A protein surface that mixes greasy side chains with charged ones poses a double problem: a binder must cover the exposed hydrocarbon without stranding the neighbouring charges away from water. The site considered here, on D,D-heptose 1,7-bisphosphate phosphatase from Bacteroidota, is such a surface, and the binder is a nanobody of 117 residues. All structures and outcomes are predictions, with no experimental measurement of affinity behind them.

The target sequence is: MNKAIFLDRDGVINSDKGHYYIYKVEDFKINEGIVESLQKFQENNFLLIIISNQGGVSKGIYSIKDVEKVHEYLKSNLKKYNIELTEIYYCPHHSSNEKCLCRKPNTLMLEKAIARFNINVSESFLIGDGERDIEAGKKVGLHTIKIDANENISKYCKLIIND

The starting nanobody is: QVQLVESGGGLVQAGDSLRLSCAASGRTSGLILMGWFRQAPGKERERVASISLFGLYIDYADSVKGRFTISRDNAKRTLYLQMNTLKPEDTAVYYCAAEDVFDREYWGQGTQVTVSS

A model of the two together, with the target as the first chain:
Amino acid sequence: MNKAIFLDRDGVINSDKGHYYIYKVEDFKINEGIVESLQKFQENNFLLIIISNQGGVSKGIYSIKDVEKVHEYLKSNLKKYNIELTEIYYCPHHSSNEKCLCRKPNTLMLEKAIARFNINVSESFLIGDGERDIEAGKKVGLHTIKIDANENISKYCKLIIND
Amino acid sequence: QVQLVESGGGLVQAGDSLRLSCAASGRTSGLILMGWFRQAPGKERERVASISLFGLYIDYADSVKGRFTISRDNAKRTLYLQMNTLKPEDTAVYYCAAEDVFDREYWGQGTQVTVSS
């Protein structure tokens, strides 16, 4: 079984200051301490998985292509620091589509990742700035760390890696 | 591959109950979502209910909330739909469906449910 760090995108990986929706590469700013922290997690054999709600897609504010451009930018930027993301899961809307099974709440994205990557939840963590993310993590059995939006997470590294 | 086989359909009176079953076989360990769809004559297929692998996420169409209950038994690889207080409007072919962790979809052949007044 693998251990993983799950992170919300907006307000954790990247700053949400000044933008309610972040869908342009020029607005996507990686928060202080993220690169350092992800390097440490990866060095300690944690898989790195991003979980994101992208409700602006269903509201017509931006497209799936916009989200994918931002995610490619993120992956390219992190690659420069030898950080490899295992996966980025995102939900373009949480309302149901009557013609398909999917309803894309935070819990479903977590269950998918846990099943796909054979994750040991008791050795794994979720870092999020929203109550919905924290509640989803608790439901699946992850350790959870709730932060203030854009907080530097490097101070949690020793707790996660343990001592 | 994954095969889904529905059972439990039939003819009933309005107000009656029915329980549908869907037996899954093959490589079933990665079925992250399972659910029920229905299609009435001359209408488009609609989602009735869905349930996640761990059962922590469950969703219902508004038209069936409070009357239908979805459940899954992963050890038996079986999905269920308990349908209470049936109405003529519930008459349809009911399909079992599943999605694996790679978003591949699987469908059953369907079972007829007919509710007479």

Residues are numbered sequentially along each chain, not by an antibody convention. In the starting model, the binder's I32 in CDR1 lies against the target's helical E111 and K112, while L33 meets the target's L101, C102 and L108. From CDR2, S52 and the backbone of F54 hydrogen-bond to target E111, and L56 rests on target T107, K139 and V140. From CDR3, V101 and F102 lean on target R116, and D103 forms a salt bridge with target K112. The binder's framework reaches the target stretch from E98 to L101. Each trial mutates the best design so far, called the incumbent, and is judged against it.

Trial 1 combines L33Y in CDR1 with A98H in CDR3, and the predicted consequence is greatly weakened binding. In the incumbent, L33 sits against target L101, C102 and L108, and A98 just grazes target L101. The variant cannot be placed reliably on the target. Both replacements are larger and more polar, so crowding near that leucine is plausible, though either could be responsible.

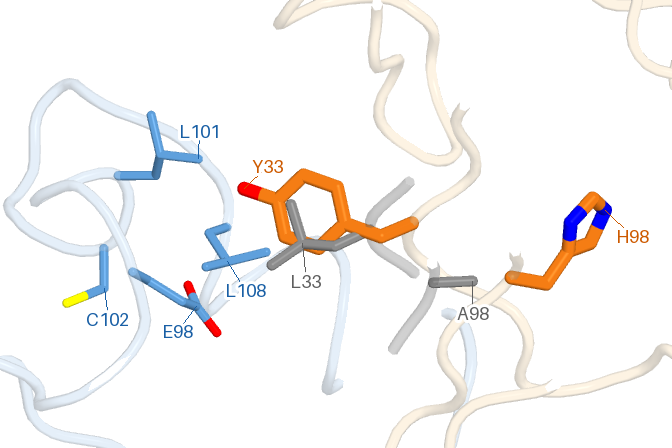
L33Y and A98H beside target E98, L101, C102 and L108, with old side chains gray, new ones orange and target residues blue. Here and below, any dashes link polar atoms that lie close in one sampled model; the text counts only contacts that most of the models share.

Trial 2 pairs F54Y in CDR2 with F102I in CDR3, giving a complex modelled to bind less tightly than the incumbent. F54 normally covers target E111 and I114, and F102 lies on target R116. The variant's orientation is uncertain. A hydroxyl may be unwelcome beside I114, or a branched side chain may cover the arginine less well than a flat ring.

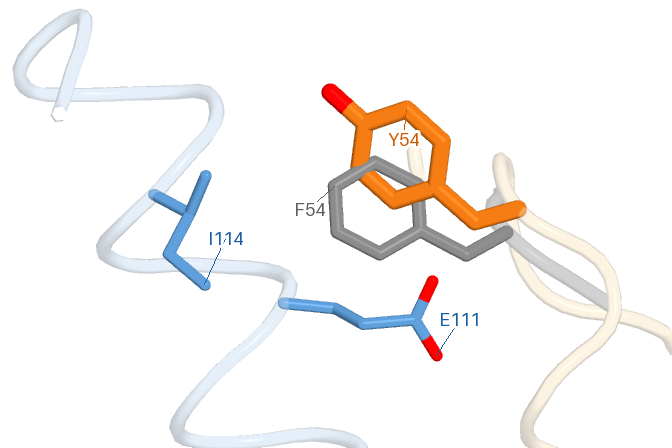
F54Y with target E111 and I114.

Trial 3 introduces G30P in CDR1 and F102Y in CDR3, and the computed affinity exceeds that of the incumbent. The glycine makes no lasting contact, whereas proline touches target A115 and may also stiffen the loop. Tyrosine keeps a ring against target R116. The binder shifts as a whole, bringing its I32 onto target L108, so the gain cannot be assigned to one mutation. Both are carried forward.

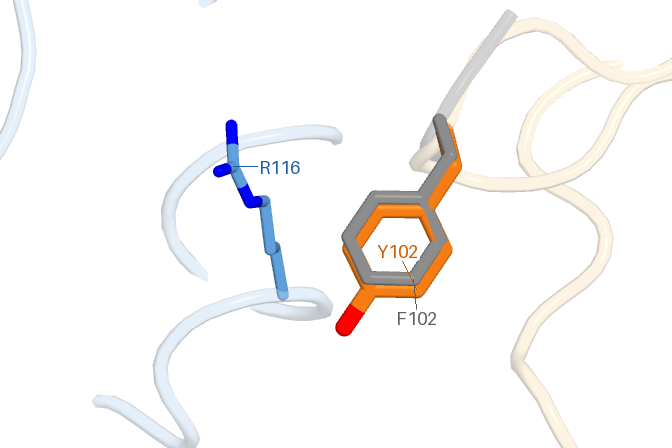
F102Y with target R116.

In trial 4, evaluation of I32L in CDR1 with E99L in CDR3 places predicted binding above the incumbent's. Leucine meets the same target residues as isoleucine: L108, E111 and K112. Binder position 99 goes from brushing target K112 to having no persistent partner. These contacts do not explain the gain, although moving the branch point at position 32 could refine the fit. The pair joins the incumbent.

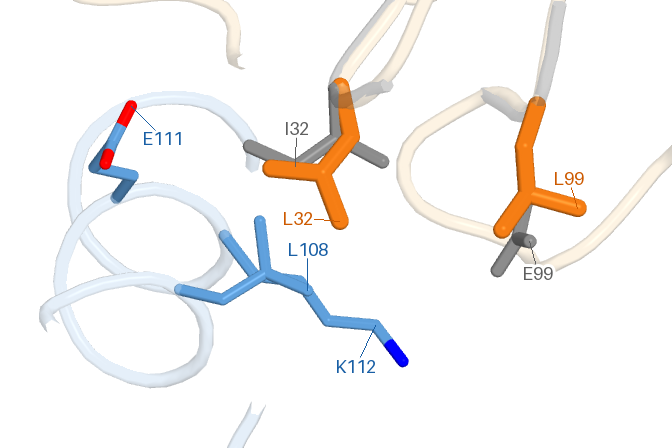
I32L and E99L with target L108, E111 and K112.

Trial 5 tests L53H and F54H in CDR2, which together are predicted to hurt binding severely. Both original residues hydrogen-bond to target E111 through their backbones, and the F54 ring lies against target E111, I114 and V140. No dependable model of the complex emerges. Histidines retain the backbone groups, so the likelier loss is nonpolar cover or the loop shape that presents those groups.

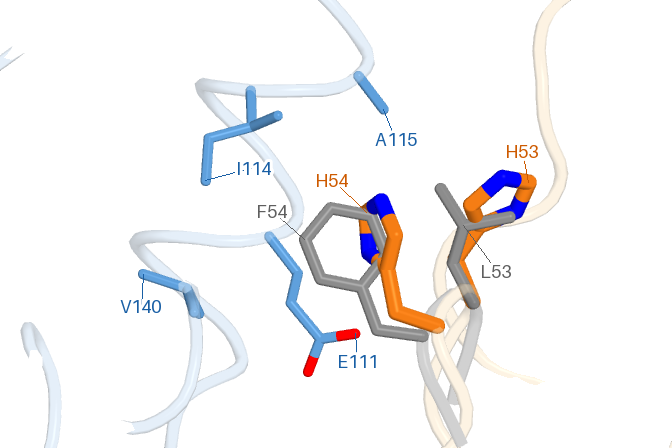
F54H and L53H with target E111, I114, A115 and V140.

Trial 6 makes L53I in CDR2 and E105L in CDR3, and according to the prediction this variant binds better than the incumbent. Position 53 trades its backbone hydrogen bond to target E111 for packing against that residue. Position 105 has no stable contact before or after. Nearby, binder L56 gains target E111 and leaves K139, while binder F54 leaves target V140. CDR2 may be settling more favorably around the glutamate, but an indirect effect of removing the binder's charge is also possible. Both mutations are kept.

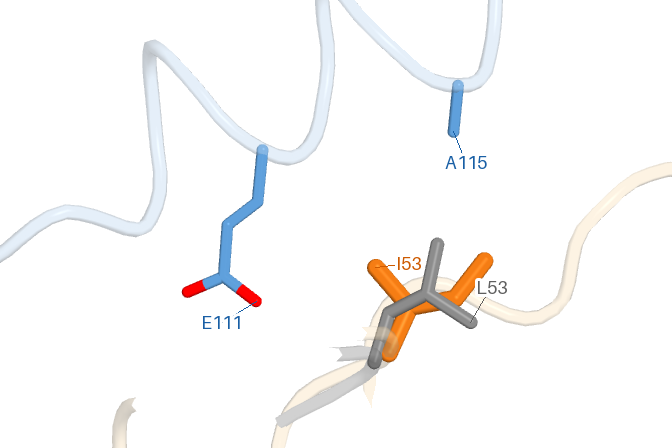
L53I with target E111 and A115.

Trial 7 combines L32R with I53L, and the expected consequence is much weaker binding. L32 spans target L108, E111 and K112, and I53 touches target E111, but the variant finds no convincing arrangement. Since earlier incumbents tolerate leucine at 53, suspicion falls on the arginine. It could in principle pair with E111, yet it also brings bulk and positive charge close to L108 and K112.

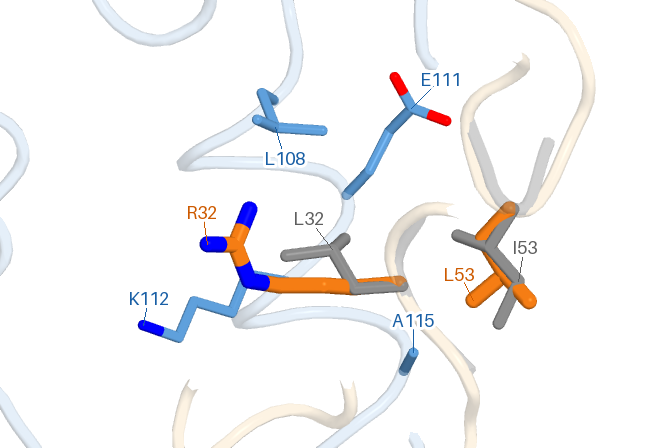
L32R and I53L, laid onto the earlier design's pose, with target L108, E111, K112 and A115.

Trial 8 makes L32A and S52N, and the resulting complex is predicted to be far less tight than the incumbent's. Its geometry is unresolved. Alanine is probably too short to reproduce leucine's reach across target L108, E111 and K112. Asparagine can donate a hydrogen bond, but its larger amide may not fit where the serine hydroxyl meets target E111.

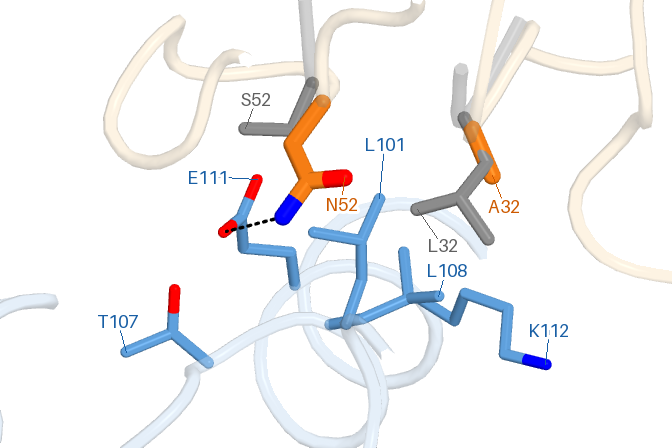
S52N and L32A with target L101, T107, L108, E111 and K112.

Trial 9 introduces Y102A and D103A in CDR3, and the modelled affinity trails the incumbent's by a wide margin. The ring against target R116 and the salt bridge to target K112 both disappear, and neither alanine holds a contact in their place. Engaging these basic residues appears to matter, although the share due to each is unknown.

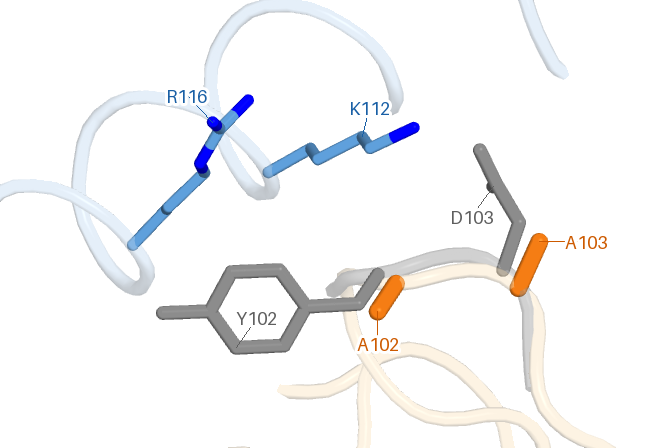
Y102A and D103A with target K112 and R116.

In trial 10, L56D in CDR2 with Y102T in CDR3 ranks far below the incumbent in predicted binding. L56 ordinarily rests on target T107, E111 and V140, and Y102 on target R116. The variant has no well-defined position on the target. Aspartate would put a negative charge beside a glutamate and a nonpolar valine, while threonine lacks the broad face that tyrosine offers to arginine.

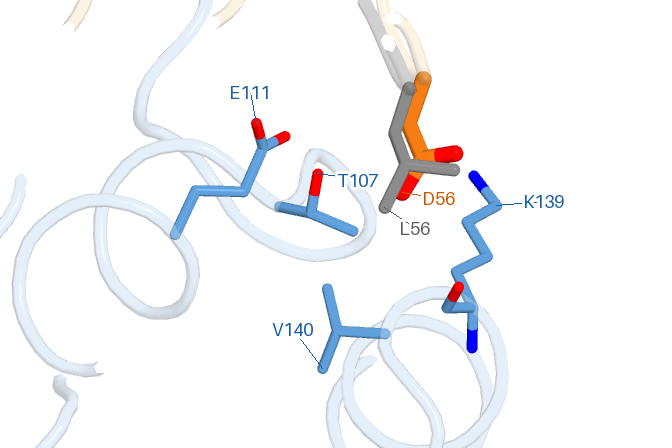
L56D with target T107, E111, K139 and V140.

Trial 11 examines S52H in CDR2 and V101Y in CDR3, a pair computed to harm binding greatly. The serine bonds to target E111, and the valine nestles against target K112 and R116. With rings replacing these compact side chains, the complex cannot be modelled with confidence. Crowding at either position is a reasonable inference.

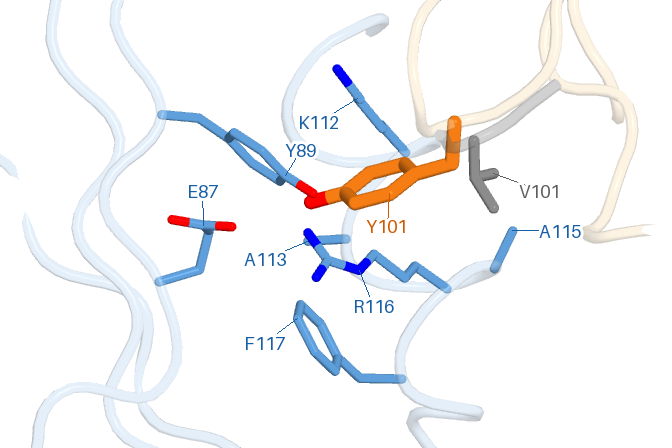
V101Y, laid onto the earlier design's pose, with target E87, Y89, K112, A113, A115, R116 and F117.

Trial 12 pairs S52K with Y102E, and the prediction is that this variant binds far worse than the incumbent. The starting contacts are the serine's hydrogen bond to target E111 and the tyrosine's packing on target R116; no trustworthy pose shows what succeeds them. Each new charge is opposite to that of the target residue it faces, but this evidently does not suffice. Lysine may be too long for the serine's space, and glutamate gives up the aromatic surface.

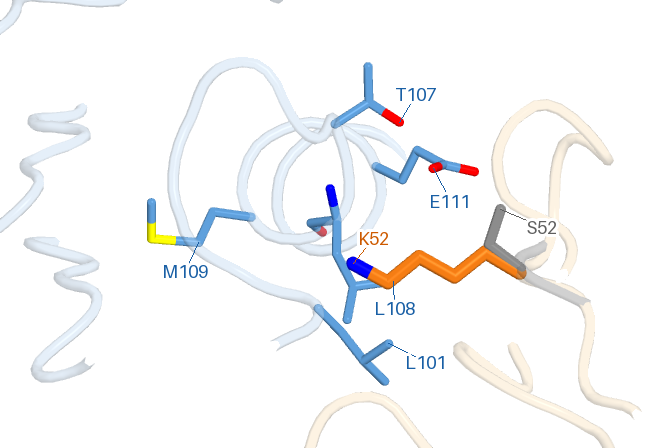
S52K, laid onto the earlier design's pose, with target L101, T107, L108, M109 and E111.

Trial 13 makes L32I and S52G, with sharply weakened binding as the predicted consequence. Isoleucine keeps target K112 but loses L108 and E111, and glycine merely skims target E111 where serine bonds to it. Binder L56 also lets go of target T107 and E111, and binder V101 of target K112. Because isoleucine serves at 32 in earlier designs, the missing hydroxyl is the more likely cause of this wider loosening, though it is not tested alone.

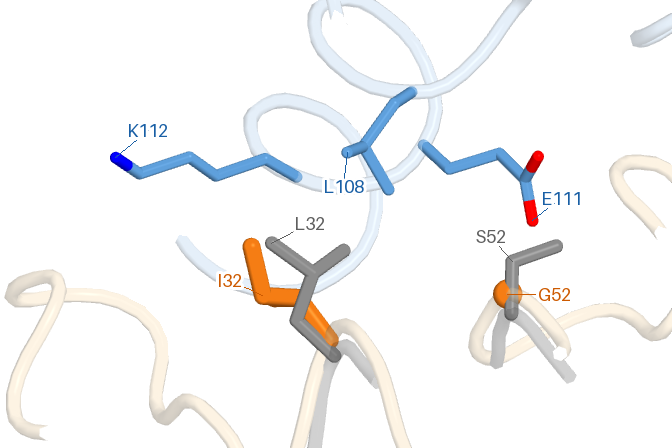
L32I and S52G with target L108, E111 and K112.

Trial 14 combines L32V with L56A, and the complex is expected to bind less tightly than the incumbent. Valine still reaches target L108, E111 and K112. Alanine retains target T107 and picks up K139 but gives up E111 and V140, and binder V101 slips off target K112. Both mutations remove hydrocarbon, which suggests a less completely filled interface.

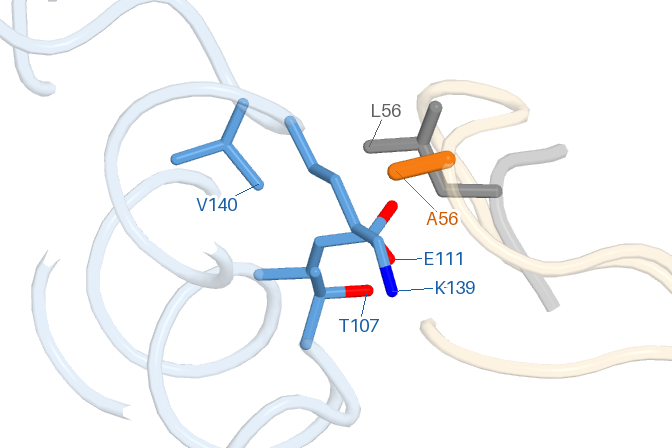
L56A with target T107, E111, K139 and V140.

Trial 15 introduces L33D in CDR1 and Y57F in CDR2, and the computed affinity falls far short of the incumbent's. Both original residues contact target L101, and the variant cannot be positioned with any certainty. Placing a carboxylate against a leucine seems costlier than removing a hydroxyl from a ring, but the two effects are not separated.

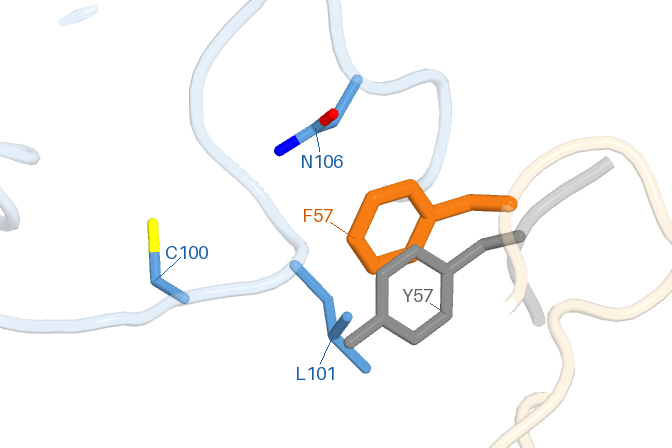
Y57F with target C100, L101 and N106.

The best design overall is the one from trial 6, carrying G30P, I32L, L53I, E99L, F102Y and E105L. It is predicted to bind far better than the starting nanobody, with a confidently modelled interface.

Its sequence is: QVQLVESGGGLVQAGDSLRLSCAASGRTSPLLLMGWFRQAPGKERERVASISIFGLYIDYADSVKGRFTISRDNAKRTLYLQMNTLKPEDTAVYYCAALDVYDRLYWGQGTQVTVSS

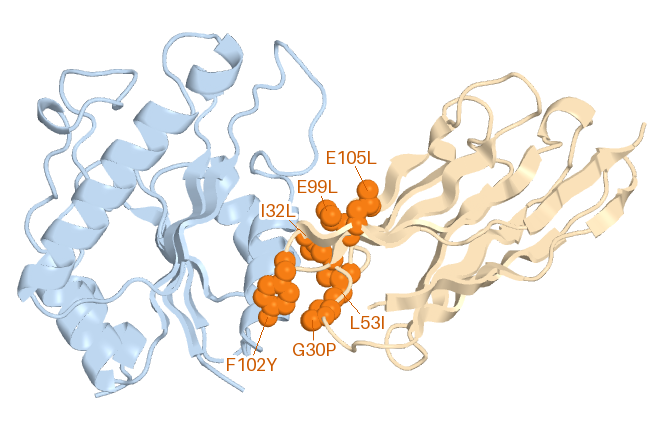
The whole final complex, with the target pale blue, the binder pale orange and the side chains that differ from the start shown as orange spheres.

The predictions favor a binder that surrounds target E111 with hydrocarbon while supplying it with hydrogen bonds, here from a small serine at 52 and the backbone of F54. The surrounding cover comes from leucine at binder position 32, which also reaches target L108 and K112; isoleucine at 53; phenylalanine at 54, against target I114 and A115; and leucine at 56, against target T107 and V140. Binder P30 adds contact with target A115, and binder L33 and Y57 cover the target's loop residue L101. The target's basic K112 and R116 are best met by a compact valine at binder position 101, an aromatic ring at 102 and aspartate at 103. The leucines at 99 and 105 have no evident role in the interface.

Because every mutation is tested in a pair, these preferences remain inferences. With that reservation, the predictions argue against replacing S52, shrinking the leucines at 32 and 56, putting charged or more polar groups at the nonpolar contacts, enlarging V101, or giving up the ring at 102, even for a seemingly complementary charge.